# A minibinder against adenosylmethionine decarboxylase

The target was adenosylmethionine decarboxylase from Emiliania huxleyi, an enzyme of polyamine biosynthesis. The sequence used may represent one domain of it.

Target sequence: MAGAVAVLSVISLAPSASRITLNKRSALAAHGSHVVLDFEGFAVEPAAAGRWTLATLEAAAAAHGATVVHSKLVLLGEDGTTPPGFTAAVLLDESHATAHCYSEHGWLAVDVFTCGAQADTLGFADAVRRKVEGYVPGVRCTQHASIDRFLHRELELEDMRATADPTRLKSC

The site comprised an alanine-rich helix running through R51 to H64, the adjoining loop and strand from T67 to S71, and R130 and K131 on another helix. The binder, a 65-residue miniprotein, met it mainly through its helices 2 and 3.

Starting binder: MSYSKEELRELAEEVRELGSDNMEVILDFGYVRSVDLWEEYREFVFENGLKFTRESFIKFLLEKA

Structure prediction before any mutation:
Amino acid sequence: MAGAVAVLSVISLAPSASRITLNKRSALAAHGSHVVLDFEGFAVEPAAAGRWTLATLEAAAAAHGATVVHSKLVLLGEDGTTPPGFTAAVLLDESHATAHCYSEHGWLAVDVFTCGAQADTLGFADAVRRKVEGYVPGVRCTQHASIDRFLHRELELEDMRATADPTRLKSC
Amino acid sequence: MSYSKEELRELAEEVRELGSDNMEVILDFGYVRSVDLWEEYREFVFENGLKFTRESFIKFLLEKA
Repeated sequence: MAGAVAVLSVISLAPSASRITLNKRSALAAHGSHVVLDFEGFAVEPAAAGRWTLATLEAAAAAHGATVVHSKLVLLGEDGTTPPGFTAAVLLDESHATAHCYSEHGWLAVDVFTCGAQADTLGFADAVRRKVEGYVPGVRCTQHASIDRFLHRELELEDMRATADPTRLKSC
Repeated sequence: MSYSKEELRELAEEVRELGSDNMEVILDFGYVRSVDLWEEYREFVFENGLKFTRESFIKFLLEKA
């Protein structure tokens, strides 16, 4: 049941005080968010698409509050020993994002994991989705799911705060 | 293709005039010019311990010029 409303701090059309009052417990957010995207109809040439995919992950990460510290593109199946495709990965200073292409199926599997108050996981993942949909006409996003990471720990800390010192608040 | 020093300086000025710090926008601008340019920029960022930002992209273009 938890997590239906994910407002992590901060913003308001109404004054900040009224938002704090209304959503204190229901506004708890997990320590991090992990979004997975599956695409079908990703009919591409793997080398060119891999280069594009890695650059897209880098730019989307940077645009959505994450810091890229390293990245790698691996082309697969070039020597005929494995199926063709690619893996693109970015290492972020507190997390990661990856994409794996299964060229023979026309699949692209993307996962985006970020944490921290500066990172916008949902915006990052949505940027990747929009860019992929613009890159391959007819591609379809067939899975778009978000997984809360360590939400149970944030709920546990909130319960400890409520019983010990309600003036102490914790955020990611 | 390679860029002349004058073209790189013009590109840096165009990036300043974009008025956006959004790296998605910066990427689209850079990809119109060359995917190889973005890949060189990636190497520059990692070699110099920088971040993917408008400022570091401008710095890259001017140092390459």

Nothing here was measured: all structures were computed, and all binding outcomes were inferred from them. A script chose the binder edits, and each mutant was built on and compared with the parent, the best design at that point.

## The alanine-rich face and the neighbouring strand

With L27F, predicted affinity was neither appreciably raised nor lowered. In the binder's helix 2, leucine and phenylalanine both lay against target A55 and A59. These small side chains apparently left room for a ring without rewarding it. The parent was kept.

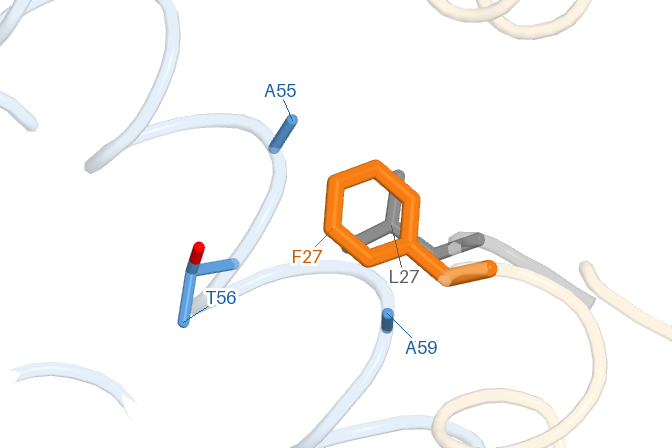
L27F beside target A55, T56 and A59, with the old side chain gray, the new one orange and target residues blue, as in all the close-ups. Dashes in these pictures mark polar contacts in a single prediction; the text follows the consensus of the predictions, so the two can differ.

What E24L+W38N did to predicted binding was weaken it sharply. Binder E24, in helix 2, had a hydrogen bond to target H64 and a salt bridge to R130; leucine made neither, resting against A59, A60, A63 and K131. Binder W38, in helix 3, had covered target A55 and A59 and hydrogen-bonded to E58, whereas asparagine only grazed A55. Binder L27 and Y31 also lost touch with A55. Either edit could have been responsible.

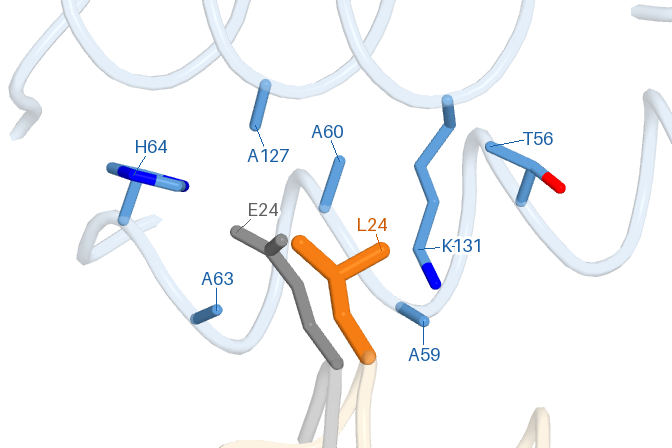
E24L with target residues including A59, A60, A63, H64 and K131.

Carrying M23W+W38I+K51T, the binder was expected to attach far less firmly. In the parent, M23 of helix 2 touched target A59 and A62, W38 covered the alanine face, and the loop residue K51 lay against target T67. The mutant could not be placed reliably, so its contacts offered no way to apportion blame.

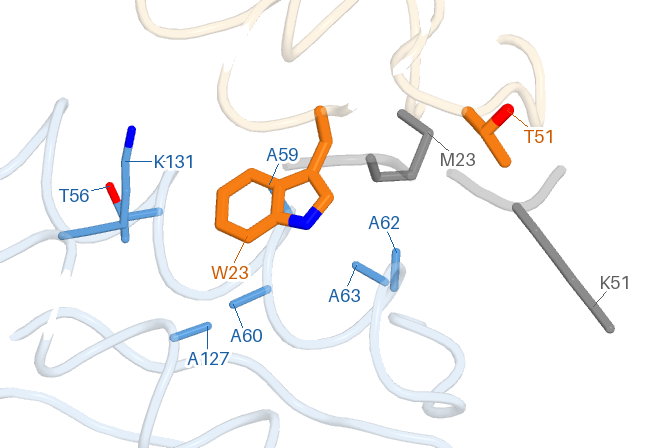
M23W and K51T with target residues including A59, A60, A62 and A63.

For F46M, the computed verdict was much weaker binding. Binder F46, in helix 3, spanned target V68, V69, H70 and S71, and the methionine mutant found no dependable binding position. Since this edit came alone, it suggested that a flexible hydrophobic chain was a poor substitute for a broad, flat ring.

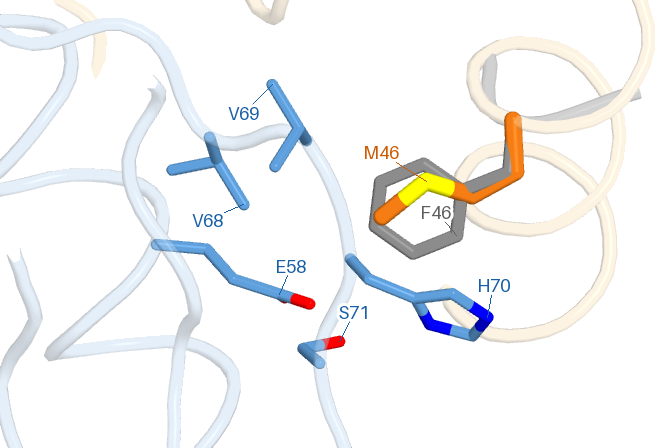
F46M, laid onto the parent's pose, beside target E58 and V68 to S71.

With M23V+D36Q+F46H, predicted affinity fell steeply. The edits shortened the binder side chain facing target A59 and A62, removed the helix 3 charge paired with target R51, and put a smaller, more polar ring against the strand. No trustworthy complex emerged, leaving these effects unseparated.

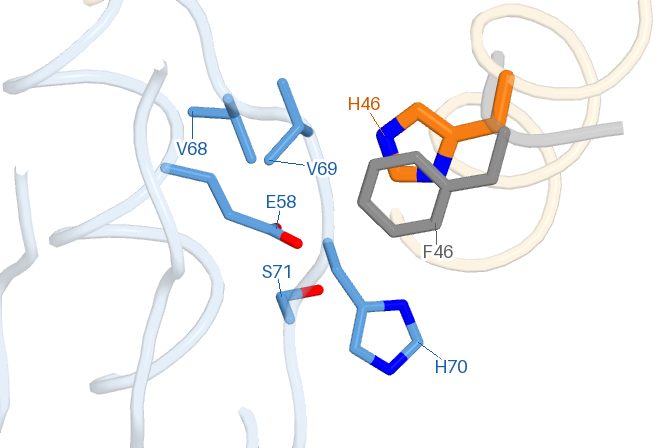
F46H beside target E58 and V68 to S71.

## Helix 2 and the binder's loops

The effect of L27K+S34D was to strengthen predicted binding. Binder K27 kept leucine's contacts with target A55 and A59, as the hydrocarbon stem of a lysine can. Binder E24 gained contact with target K131 but lost its salt bridge to R130. Loop position 34 had no steady target contact before or after, although an aspartate there might have capped the start of helix 3. The contacts did not clearly explain the gain. Both edits were carried into the new parent.

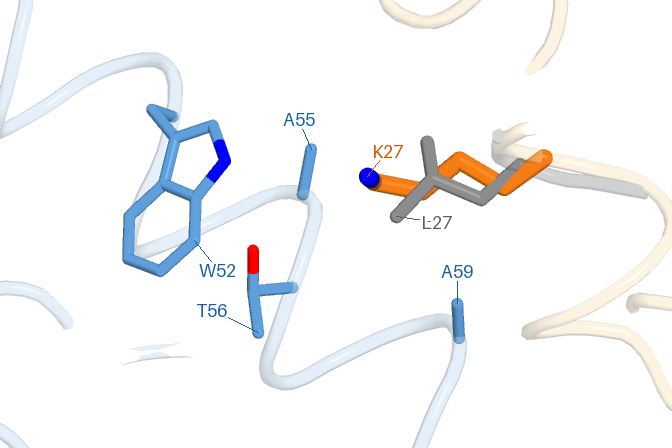
L27K beside target W52, A55, T56 and A59.

Bearing M23E+K51P, the binder was predicted to hold much less firmly, and its placement became uncertain. Glutamate brought a charge to the position facing the nonpolar target A59 and A62, while proline constrained the binder loop beside target T67. Either was a plausible liability.

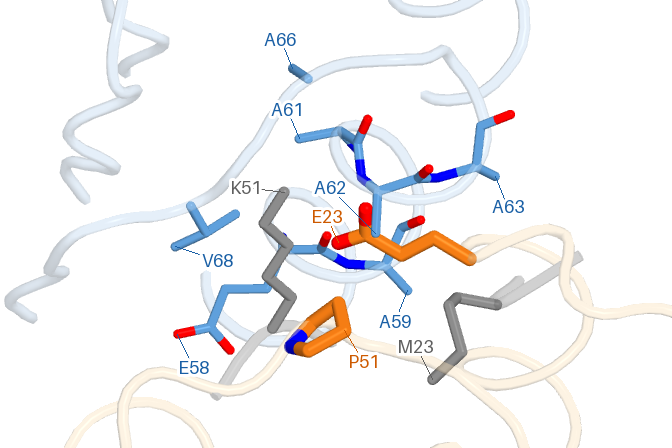
M23E and K51P, laid onto the parent's pose, with target residues including A59, A62, A63 and V68.

The call on E24I+W38Y was a large loss of predicted binding. Isoleucine could not reproduce binder E24's hydrogen bond to target H64, and tyrosine offered a smaller ring than W38 for covering target A55 and A59. These were chemical inferences only, as the mutant had no reliable bound arrangement.

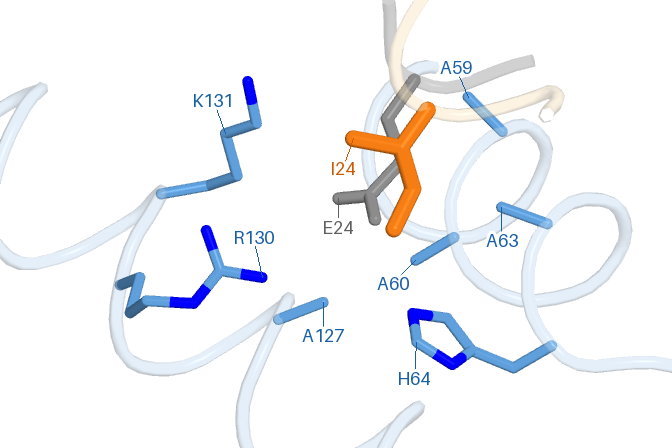
E24I, laid onto the parent's pose, with target residues including A60, A63, H64, R130 and K131.

G19P+F46R lowered the expected affinity greatly and left the binding position unresolved. Binder G19 lay in a loop with no steady target contact, so proline there could have acted through backbone shape. Arginine replaced the ring over target V68 to S71 with a flexible, charged chain, which fitted the earlier loss at position 46 without isolating it.

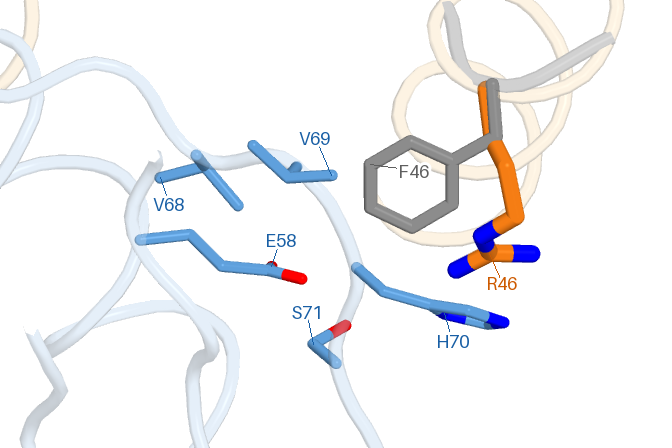
F46R, laid onto the parent's pose, beside target E58 and V68 to S71.

## Helix 3 and the polar rim

What F46M did on the L27K+S34D parent was, again, to weaken predicted binding severely. This time the complex could be modelled: binder M46 touched only target V69, giving up V68, H70 and S71. That supported the inference that phenylalanine's value lay in how much of the strand it covered.

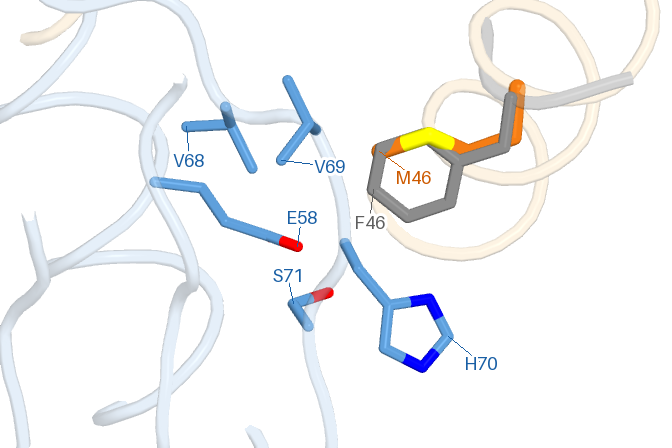
F46M beside target E58 and V68 to S71.

With E24K+K27N+F46V in place, the binder was expected to attach far more loosely. The edits reversed a binder charge near target R130 and K131, shortened the side chain over A55 and A59, and removed the ring from the strand. Without a credible pose, none could be singled out.

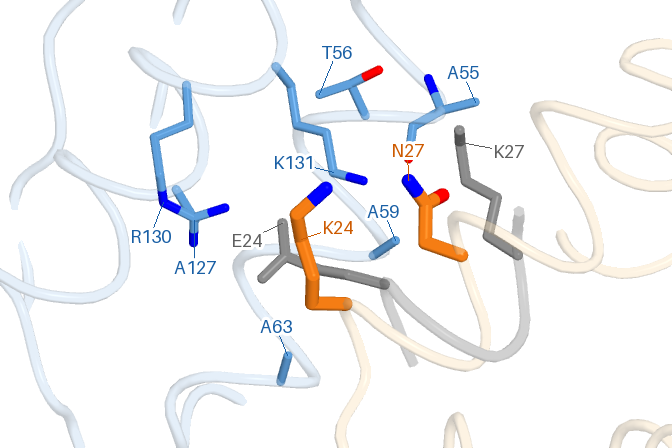
E24K and K27N, laid onto the parent's pose, with target residues including A55, A59, R130 and K131.

For R42Y, the prediction was binding far below the parent's. Binder R42, in helix 3, had lain against target L54 and E58 and formed a salt bridge with E58. Tyrosine could not supply that charge, and the mutant was not placed with confidence. The lost ion pair was a likely cause, though the ring might also have fitted badly.

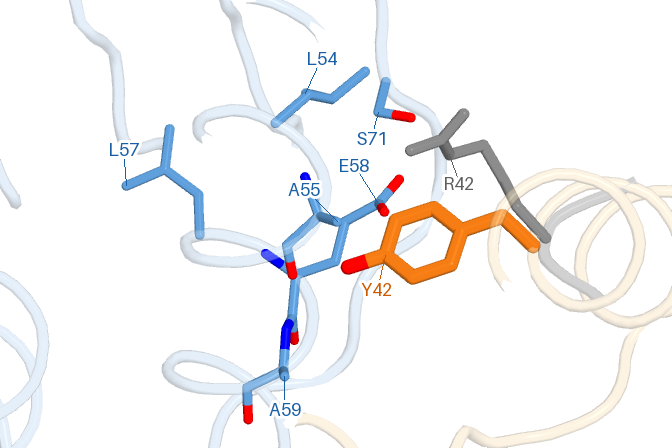
R42Y, laid onto the parent's pose, with target residues including L54, A55 and E58.

With N22M, computed affinity dropped a long way, and no convincing complex remained. Binder N22, in the loop before helix 2, had only brushed target A63, so its contacts did not explain the loss. Asparagine may have helped to shape the binder's own backbone there.

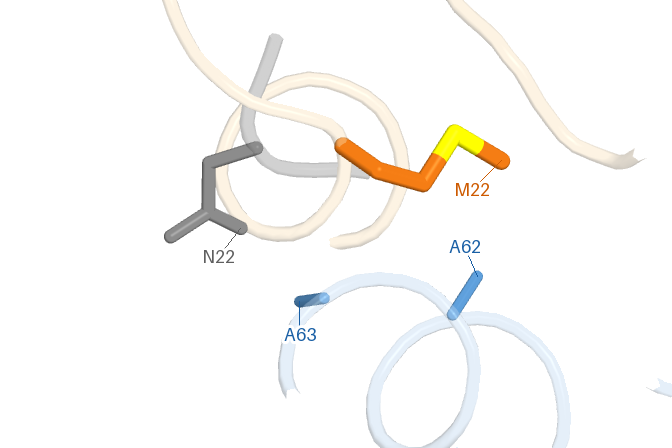
N22M, laid onto the parent's pose, beside target A62 and A63.

What V35P did to predicted binding was strengthen it. Binder V35 had rested against target R51, which proline scarcely reached, so added contact at this position was not the reason. Position 35 began helix 3, where proline is often well tolerated, and its rigidity may have steadied that helix. The mutant became the parent.

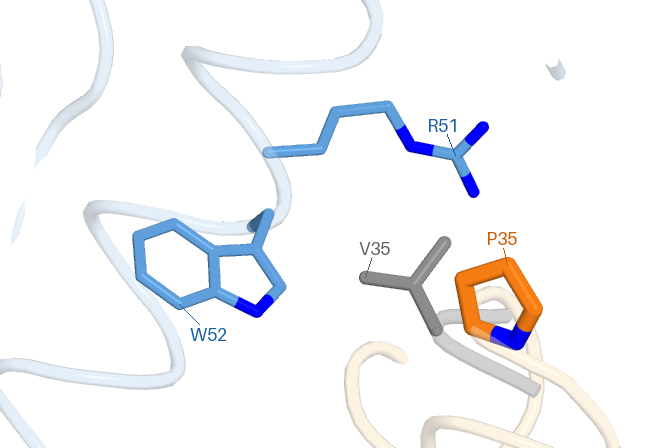
V35P beside target R51 and W52.

Carrying E24Q+Y31Q, the binder was predicted to grip much less firmly. Binder Q24 touched target A59 and A60, but lost the hydrogen bond to H64 and the contacts with A63 and K131. In the parent, Y31 of helix 2 lay against target W52 and A55 and hydrogen-bonded to the W52 backbone; glutamine made no lasting contact. Both ends of the helix's hold had loosened, so neither edit could be blamed alone.

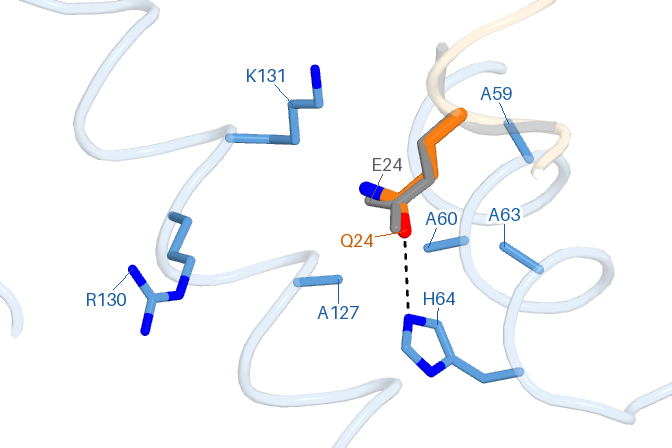
E24Q with target residues including A59, A60, A63, H64 and K131.

The computed result for P35I+F46L was greatly weakened binding, with no settled pose. Isoleucine removed the binder's proline near target R51, and leucine put an aliphatic side chain over V68 to S71. The result was consistent with a preference for phenylalanine at 46, though the other edit could have contributed.

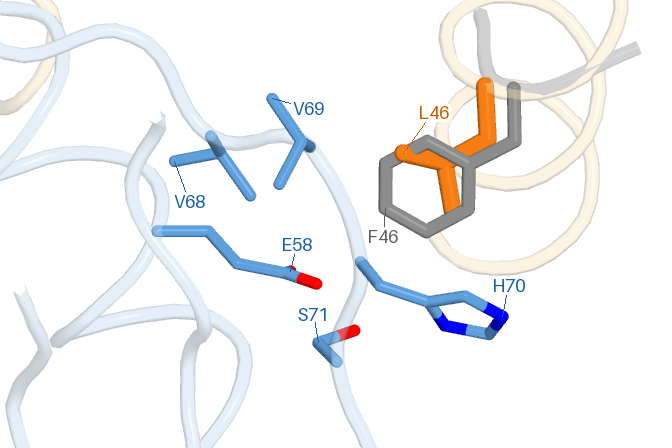
F46L, laid onto the parent's pose, beside target E58 and V68 to S71.

## Around target W52, T56 and K131

With K27M+G30V+K51E, predicted affinity was raised. In the parent, binder K27 touched target A55 and A59 and hydrogen-bonded to T56; methionine traded that bond for nonpolar contact with T56 and kept both alanines. Binder position 30 had no steady target contact either way, though replacing glycine may have firmed helix 2. Binder E51 met target T67 as lysine had, while E24 lost contact with target K131. No edit was isolated, and all three passed into the new parent.

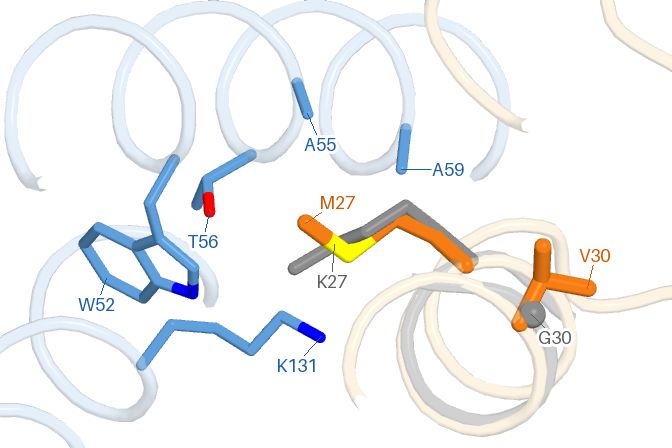
K27M and G30V beside target W52, A55, T56, A59 and K131.

The modelled effect of D28F+Y31D was to weaken binding drastically. Binder D28, in helix 2, had formed a salt bridge with target K131; phenylalanine instead leaned against K131 and V7. Binder D31 barely reached target W52, losing tyrosine's backbone hydrogen bond and its contact with A55. The new hydrophobic contact evidently did not offset the combined losses.

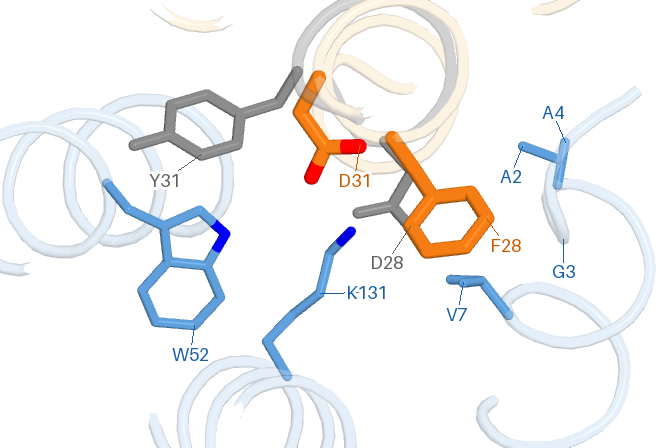
Y31D and D28F, with the old binder laid onto the new pose, beside target residues including V7, W52 and K131.

Bearing N22V+D28W, the binder was expected to attach far less firmly. Binder V22 made fuller contact with target A63, and W38 gained packing against target E58. However, W28 lost the K131 salt bridge and found no steady partner. Binder E24 and Y31 lost their hydrogen bonds to target H64 and the W52 backbone, and M27 left A55. This suggested a shift of helix 2, which either edit might have caused.

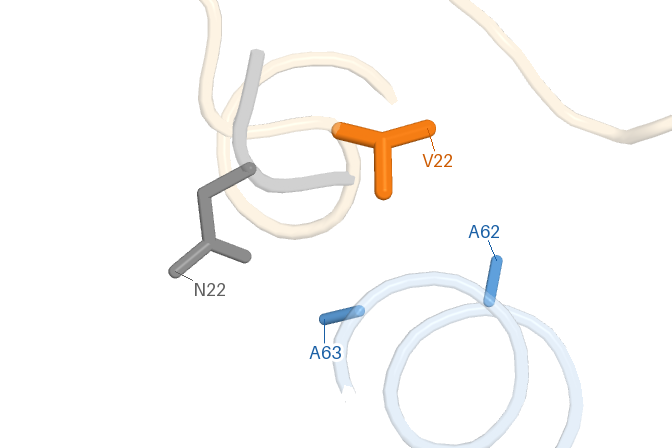
N22V beside target A62 and A63.

## What the target wants from a binder

The best design overall was the K27M+G30V+K51E mutant, which differed from the start by L27M+G30V+S34D+V35P+K51E. It was predicted to bind far better than the starting binder, with a confidently modelled interface in which binder E24 again paired with target R130.

Final binder: MSYSKEELRELAEEVRELGSDNMEVIMDFVYVRDPDLWEEYREFVFENGLEFTRESFIKFLLEKA

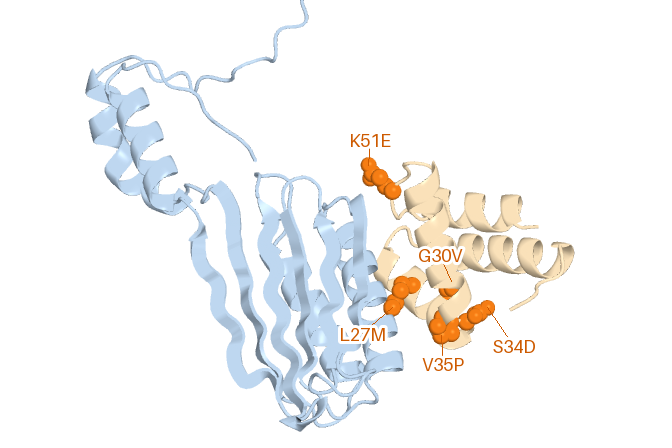
The whole final complex, with the target pale blue, the binder pale orange and the side chains that differ from the start as orange spheres.

The predictions favored broad side chains over the target's shallow surfaces. The clearest case was binder F46 across target V68 to S71, where every mutant lacking it fared much worse. Binder M23, M27, Y31 and W38 covered the helix from target W52 to A62, and F52 touched target E58 and V68. Position 27 was permissive, accepting leucine, phenylalanine, lysine or methionine, whereas M23, Y31 and W38 were replaced only in combinations, all unfavorable.

Around that core, the predictions favored complementary charges: binder R42 against target E58, E24 against H64 and R130, D28 against K131, and D36 and E39 against R51. Of these, only R42 was edited alone, and E39 was never varied. They also favored asparagine at binder position 22 and proline at the start of helix 3, probably for the binder's own shape. On this evidence, the edits to avoid were those that removed the aromatic cover, replaced N22, or exchanged the rim's charged residues for uncharged ones.